# Fitting a minibinder to a Rieske domain

The surface covered by this binder lay on a Rieske domain-containing protein from Actinomycetes, where strands and neighbouring loops presented aromatic rings, glycines, a proline and several charged side chains. All structures and binding effects described here were model predictions, not experimental findings.

Target sequence: MIGRRTGSDVLRPLGEHEVLVTAGGRHIVVPAACPHRGGRLRYGYVDEKRLRITCPLHFATFDLCTGERVAGPDCAALPVREAE

Starting binder: HFNIEKEAKKLLKEAKKEAKKNGFEELIDIYEDLGVEEIPESEYEEMLKKHIEQFKEAVKDKNLSKKRREQIIKMSIGFAKNLLKVLEKLKKKQ

A model of the two together, with the target as the first chain:
């Protein structure tokens, strides 16, 4: 039995266009591309206590519950939906 | 003047050292496409400075969780590798 990788538990691809975020006991689906400049959110940073995701390119940071930008460069909100 | 290539190489070297120190050696040899090539070159310095800042803060923060430290080290290595690869491609253009 092979143990799971630490990073892969938090951010998992759901096909080519979406990423599943598992944080704070929640499962949240986000687009794979950051609204700012298309940074690959699969490789971003997740703050599990605050439920925020940060894009690896310009550190655009989004609330995972609402999709609103909370820090970083101006851009559209991140479309979020709760997975089952 | 801020030398992007020199600073990216320095970040990569330091982040690899930090990965070894913290038991994350598997991060050293992976390559993951973060999308840097799609970003205008004029933004590379700002992006790199922010990555350097984030990395340095992670090294200083003794209370950072292992998981969060691993994520920041992984992002530092990944970004530096991506940027250096893109900069190499740009040198080949006329």
């Amino acid at each position: 039995m092979i143990g799971r990788r630490t990073g892969s538990d938090v951010l998992r691809p759901l096909g080519e266009h979406e990423v599943l975020v598992t944080a704070g006991g929640r499962h949240i689906v986000v687009p794979a591309a950051c609204p700012h400049r298309g940074g690959r959110l699969r490789y971003g940073y997740v703050d599990e206590k605050r439920l925020r995701i940060t894009c690896p390119l310009h550190f655009a940071t989004f609330d995972l519950c609402t999709g609103e930008r909370v820090a970083g460069p101006d851009c559209a909100a991140l479309p979020v939906r709760e997975a089952e | 003047h801020f030398n992007i290539e020199k600073e990216a190489k320095k970040l990569l070297k330091e982040a690899k050292k930090e990965a070894k120190k913290n038991g994350f050696e598997e991060l050293i040899d992976i390559y993951e496409d973060l999308g840097v090539e799609e970003i205008p070159e004029s933004e590379y310095e700002e992006m790199l400075k922010k990555h350097i800042e984030q990395f340095k803060e992670a090294v200083k923060d003794k209370n950072l969780s292992k998981k969060r430290r691993e994520q920041i080290i992984k992002m530092s290595i990944g970004f530096a590798k991506n940027l250096l690869k893109v900069l190499e491609k740009l040198k080949k253009k006329q």

The helical, 94-residue starting binder had no reliable docked position. Each step tested replacements in the incumbent, the best binder so far.

## Step 1: p.Lys67Asp

Binder Lys67, in helix 4, had no assignable contacts. The predicted outcome was essentially no change in affinity. Asp67 found no lasting partner, and the starting design stayed.

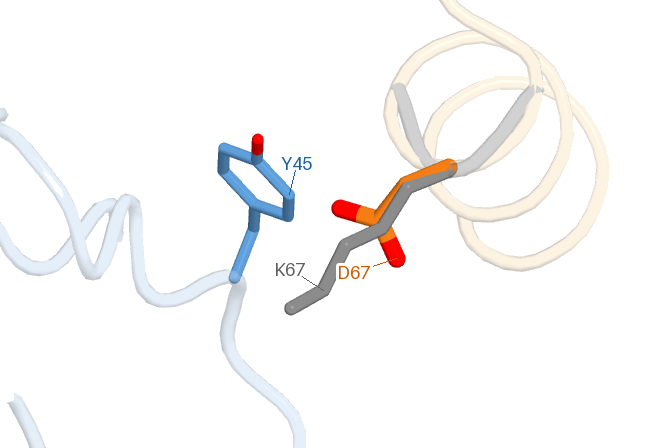
p.Lys67Asp near target Tyr45, with the old binder overlaid on the new pose (old side chain gray, new orange, target blue). Throughout, dashed lines are the polar contacts of just the one model drawn; a bond that most other predictions lack is treated as absent in the text.

## Step 2: p.Met47Thr/p.Lys67Glu

Neither Met47, in binder helix 3, nor Lys67 had a defined partner. Predicted affinity after the replacements was about the same. Docking remained uncertain, and neither was kept.

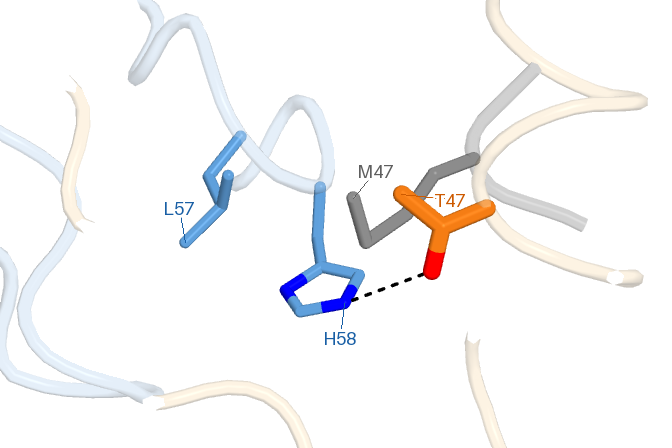
p.Met47Thr near target Leu57 and His58.

## Step 3: p.His51Leu/p.Arg68Val

Binder His51 and Arg68, in helices 3 and 4, had no established contacts. According to the model, replacing them decreased binding. No dependable pose emerged to explain why, and both replacements were dropped.

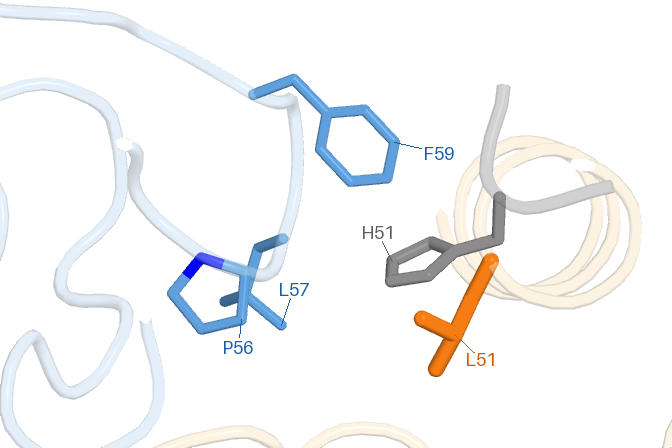
p.His51Leu near target Pro56, Leu57 and Phe59.

## Step 4: p.Gly35Asp/p.His51Tyr/p.Gln71Glu

The binder's loop residue Gly35 and helical His51 and Gln71 likewise lacked known partners. The calculation suggested poorer binding. This variant could not be placed reliably either, and was discarded.

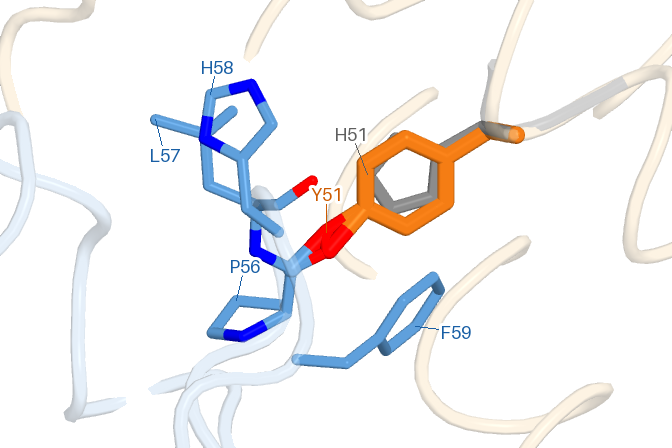
p.His51Tyr near target Pro56 to Phe59, with the old binder overlaid on the new pose.

## Step 5: p.Glu26Arg

This reversed the charge of Glu26 in binder helix 2, whose contacts were unknown. The variant was predicted to be comparable to the incumbent. Its position stayed unresolved, and the starting design remained.

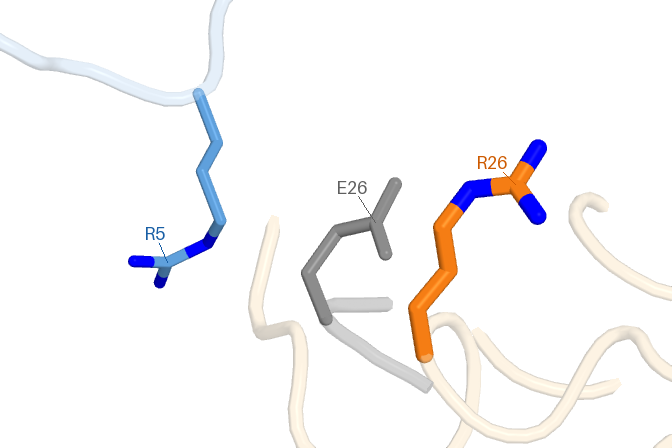
p.Glu26Arg near target Arg5.

## Step 6: p.Glu38Arg/p.Met75Trp

Binder Glu38, in a loop, and Met75, in helix 4, had no defined contacts. With both replacements introduced, binding was expected to improve greatly, and this became the incumbent.

The binder now docked. Its Trp75 rested against target Gly44, Tyr45, Thr54, Pro56 and Phe59 and hydrogen-bonded to the Tyr43 backbone. Binder Arg38 bonded to the backbone of target Gly38, although near the similarly charged Arg40. Tryptophan, with its broad ring and hydrogen-bond donor, plausibly anchored the complex, but neither replacement was tested alone.

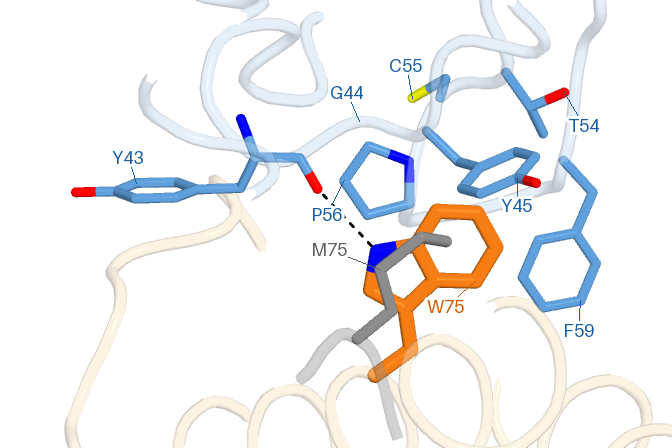
p.Met75Trp among target Tyr43, Gly44, Tyr45, Thr54, Pro56 and Phe59.

## Step 7: p.Gln54Tyr/p.Lys67Asp/p.Arg68His

Binder Gln54, in helix 3, lay against target Phe59. Binder Lys67 and Arg68 met target Tyr45, and the lysine formed a salt bridge with target Glu48. The predicted outcome was a loss of affinity, so the incumbent stayed. Tyr54 and His68 kept those ring contacts, but Asp67 only grazed target Arg4 and Tyr45. Losing the salt bridge may have contributed.

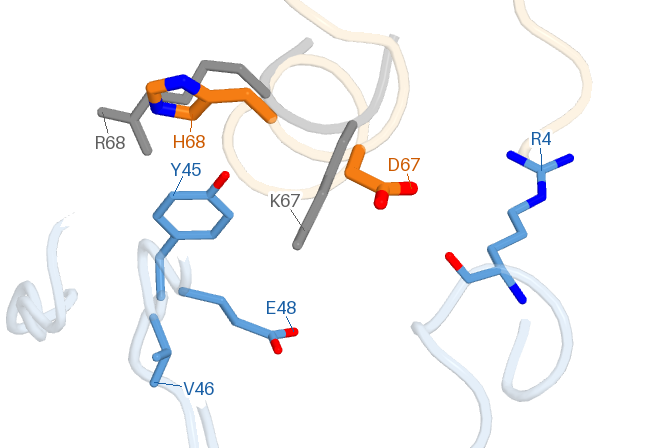
p.Lys67Asp/p.Arg68His near target Arg4, Tyr45, Val46 and Glu48.

## Step 8: p.Glu26His/p.Ser42Asp/p.Gln54Tyr

Binder Glu26 and Ser42 (helix 3) had no stable partners, whereas Gln54 touched target Phe59. Computed affinity was sharply reduced, and the variant was dropped. It no longer docked reliably, leaving the individual effects unclear.

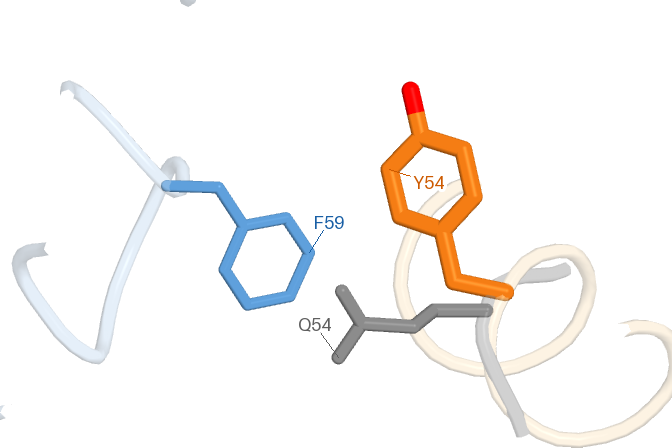
p.Gln54Tyr near target Phe59, overlaid on the earlier pose.

## Step 9: p.Gln54Tyr

Only binder Gln54, the neighbour of target Phe59, changed. According to the model, binding decreased greatly, and glutamine stayed. Tyrosine alone was enough to unsettle the pose, perhaps because its rigid ring fitted less readily than a flexible amide side chain.

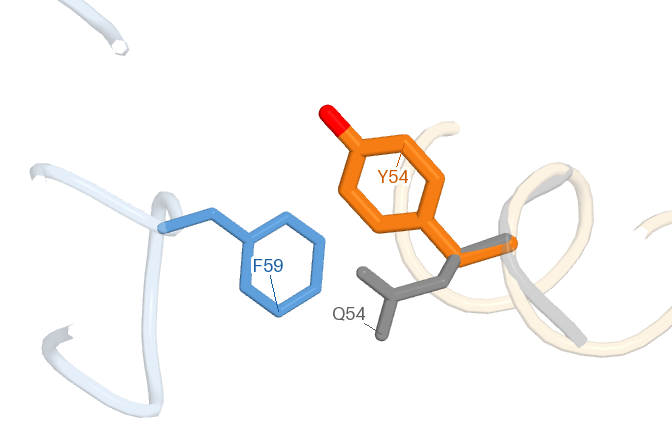
p.Gln54Tyr beside target Phe59, overlaid on the earlier pose.

## Step 10: p.Lys67Asp/p.Arg68His

Both binder residues had touched target Tyr45, with the lysine also pairing with target Glu48. The calculation suggested much poorer binding, and the pair was discarded. Docking became uncertain, possibly because aspartate repelled Glu48. Oddly, these replacements and p.Gln54Tyr had done less harm together in step 7, which the contacts did not explain.

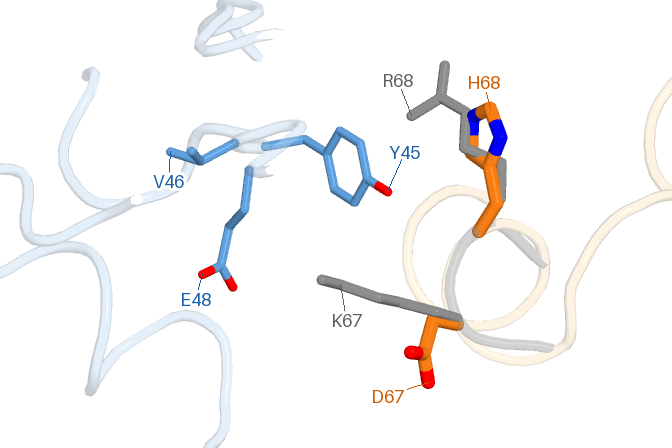
p.Lys67Asp/p.Arg68His near target Tyr45, Val46 and Glu48, overlaid on the earlier pose.

## Step 11: p.Leu34Met/p.Arg68His

Binder loop residue Leu34 nestled against target Tyr43 and Pro56 and shared a backbone hydrogen bond with Arg40. Binder Arg68 touched target Tyr45. The variant was predicted to be far weaker than the incumbent, which stayed. No dependable pose remained. Methionine could make the same backbone bond, so altered packing at either position seemed a likelier cause.

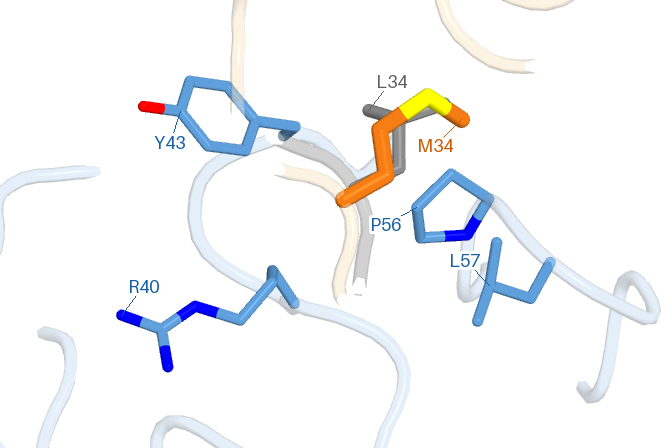
p.Leu34Met near target Arg40, Tyr43, Pro56 and Leu57.

## Step 12: p.Glu26His/p.Gln54Tyr

Binder Glu26 had no persistent contact, while Gln54 met target Phe59. With these replacements, binding was expected to weaken greatly, and neither was kept. The pose dissolved as with Tyr54 alone, so His26 offered no apparent rescue.

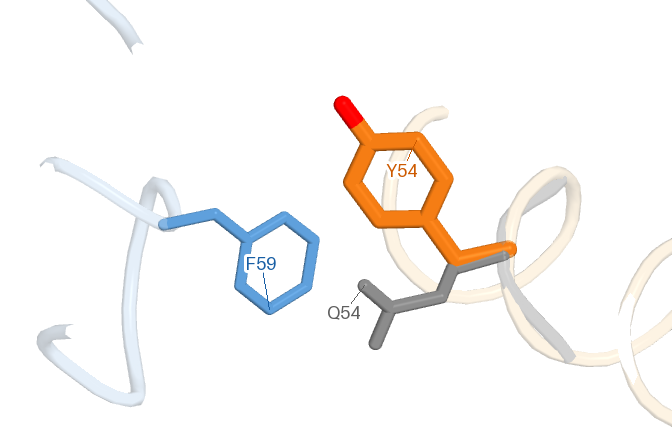
p.Gln54Tyr and target Phe59, overlaid on the earlier pose.

## Step 13: p.Glu37Asp/p.Glu43Asn/p.Lys67Phe

Binder Glu37 (loop), Glu43 (helix 3) and Lys67 formed salt bridges with target Arg40, Arg37 and Glu48, respectively. The predicted outcome was a large loss of affinity, and the incumbent stayed. Docking became unreliable, plausibly because one charged side chain was shortened and the others neutralized.

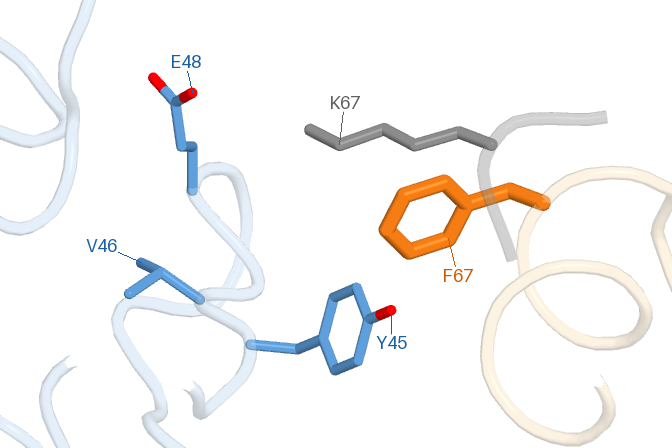
p.Lys67Phe near target Tyr45, Val46 and Glu48.

## Step 14: p.Asp33Phe/p.Glu37Asp

Binder loop residues Asp33 and Glu37 both paired with target Arg40. Modelled affinity fell steeply, and the variant was dropped. It had no settled position; removing one acid and shortening the other may have loosened the loop's hold on that arginine.

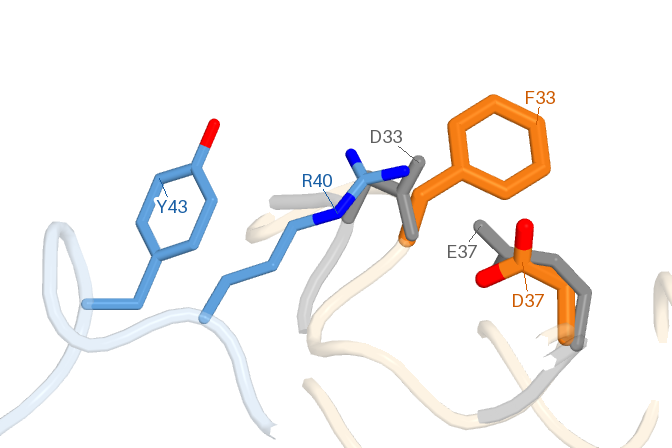
p.Asp33Phe/p.Glu37Asp near target Arg40 and Tyr43.

## Step 15: p.Arg38Leu/p.Arg68Leu/p.Phe79Ile

Binder Arg38 bonded to target Gly38 close to Arg40. In binder helix 4, Arg68 lay against target Tyr45 and Phe79 grazed target Leu57. According to the model, the replacements greatly increased binding, and all were carried forward.

Leu38 brushed target Arg37, Gly38 and Arg40, while Leu68 and Ile79 kept their predecessors' contacts. Relief of charge repulsion may have outweighed the lost hydrogen bond, and leucine may have suited the tyrosine ring, but no variant separated these effects.

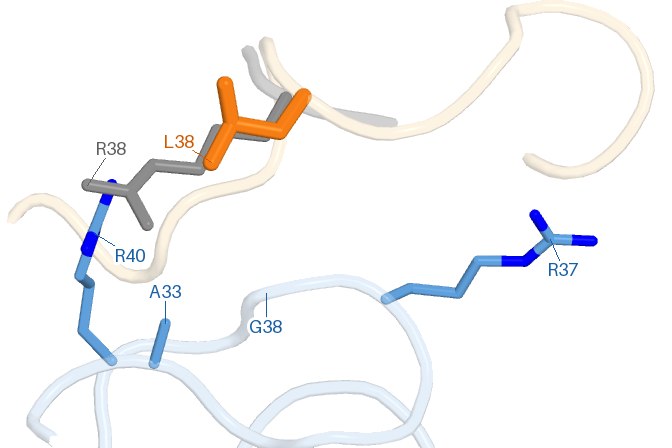
p.Arg38Leu near target Ala33, Arg37, Gly38 and Arg40.

## Step 16: p.Gln54Tyr/p.Leu68His/p.Ser76Gln

Binder Gln54 and Leu68 touched target Phe59 and Tyr45, respectively; Ser76, in binder helix 4, had no regular partner. The calculation suggested poorer binding, so the incumbent stayed. Partners at these positions were unchanged, and binder Leu38 settled against target Gly38. The contacts did not explain the loss, though it matched earlier results with Tyr54 or His68.

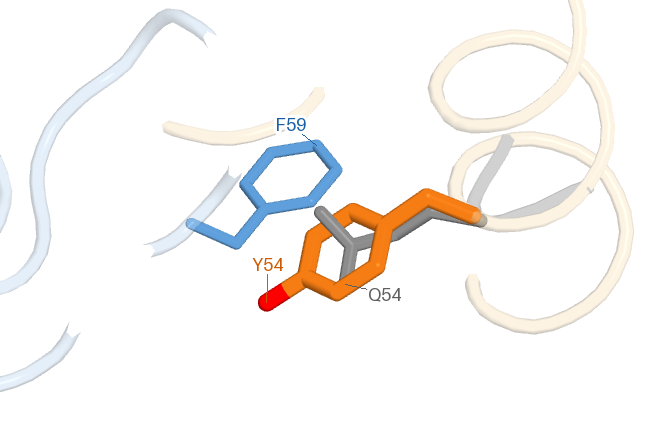
p.Gln54Tyr beside target Phe59.

## Step 17: p.Asp33Glu/p.Val36Ile/p.Gln54Val

In the binder's loop, Asp33 now only skimmed target Arg40 and Tyr43, and Val36 grazed target Leu57. Binder Gln54 still met target Phe59. The variant was predicted to be far weaker than the incumbent and was discarded. The new residues made the same contacts, leaving the loss unexplained.

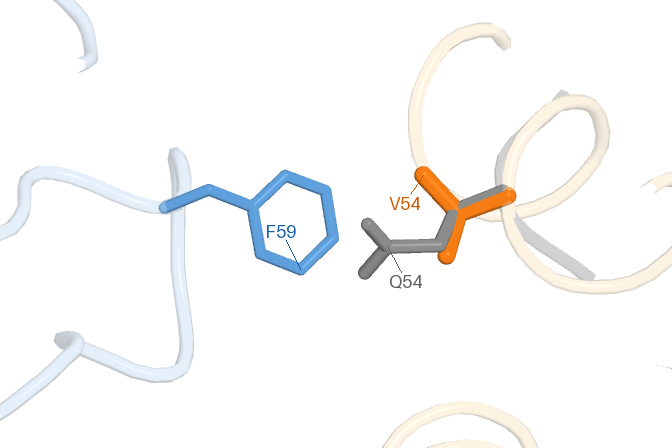
p.Gln54Val beside target Phe59.

## Step 18: p.Met47Thr

Binder Met47 lay against target Leu57 and His58. With threonine introduced, binding was expected to improve, and the replacement was kept.

Thr47 gave up target Leu57 but stayed against His58 and hydrogen-bonded to it. Binder Lys50 also gained contact with that histidine, and binder Leu38 with target Gly38. The small polar side chain probably allowed a closer fit. It had brought no gain in step 2, but there it came with p.Lys67Glu in a binder lacking a settled pose.

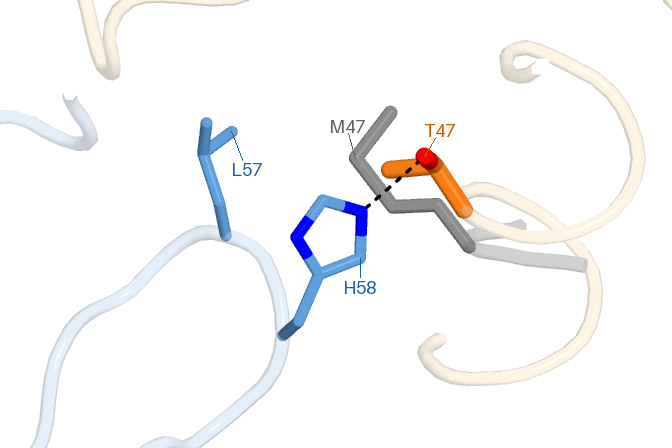
p.Met47Thr near target Leu57 and His58.

## The resulting binder

The best design carried p.Glu38Leu/p.Met47Thr/p.Arg68Leu/p.Met75Trp/p.Phe79Ile. It had a confidently modelled interface and was predicted to bind far better than the start.

Final sequence: HFNIEKEAKKLLKEAKKEAKKNGFEELIDIYEDLGVELIPESEYEETLKKHIEQFKEAVKDKNLSKKLREQIIKWSIGIAKNLLKVLEKLKKKQ

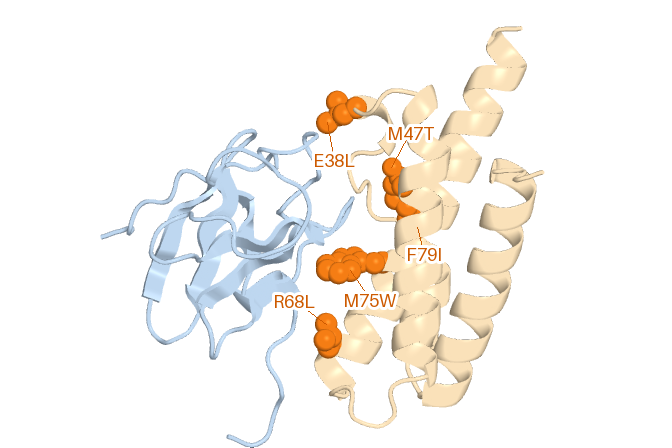
The final complex, with the target pale blue, the binder pale orange and side chains differing from the start as orange spheres.

## What this target wanted

The predictions favored tryptophan at binder position 75, spanning the patch around target Tyr45, Pro56 and Phe59, and a small hydrogen-bonding residue at 47 beside target His58. They also favored leucines at 38 and 68, although only Thr47's benefit was isolated.

Around these, the preferred binder kept Leu34 against target Tyr43 and Pro56, His51 bonded to the backbone of target Pro56 and Leu57, and Gln54 against target Phe59. Complementary charges completed the interface, with binder Glu43 facing target Arg37 and binder Lys67 facing target Glu48.

The clearest thing to avoid was tyrosine at binder position 54. Combined replacements argued more tentatively against valine there, histidine at 68, positive charge near target Arg40, and removal of the binder's salt-bridging side chains.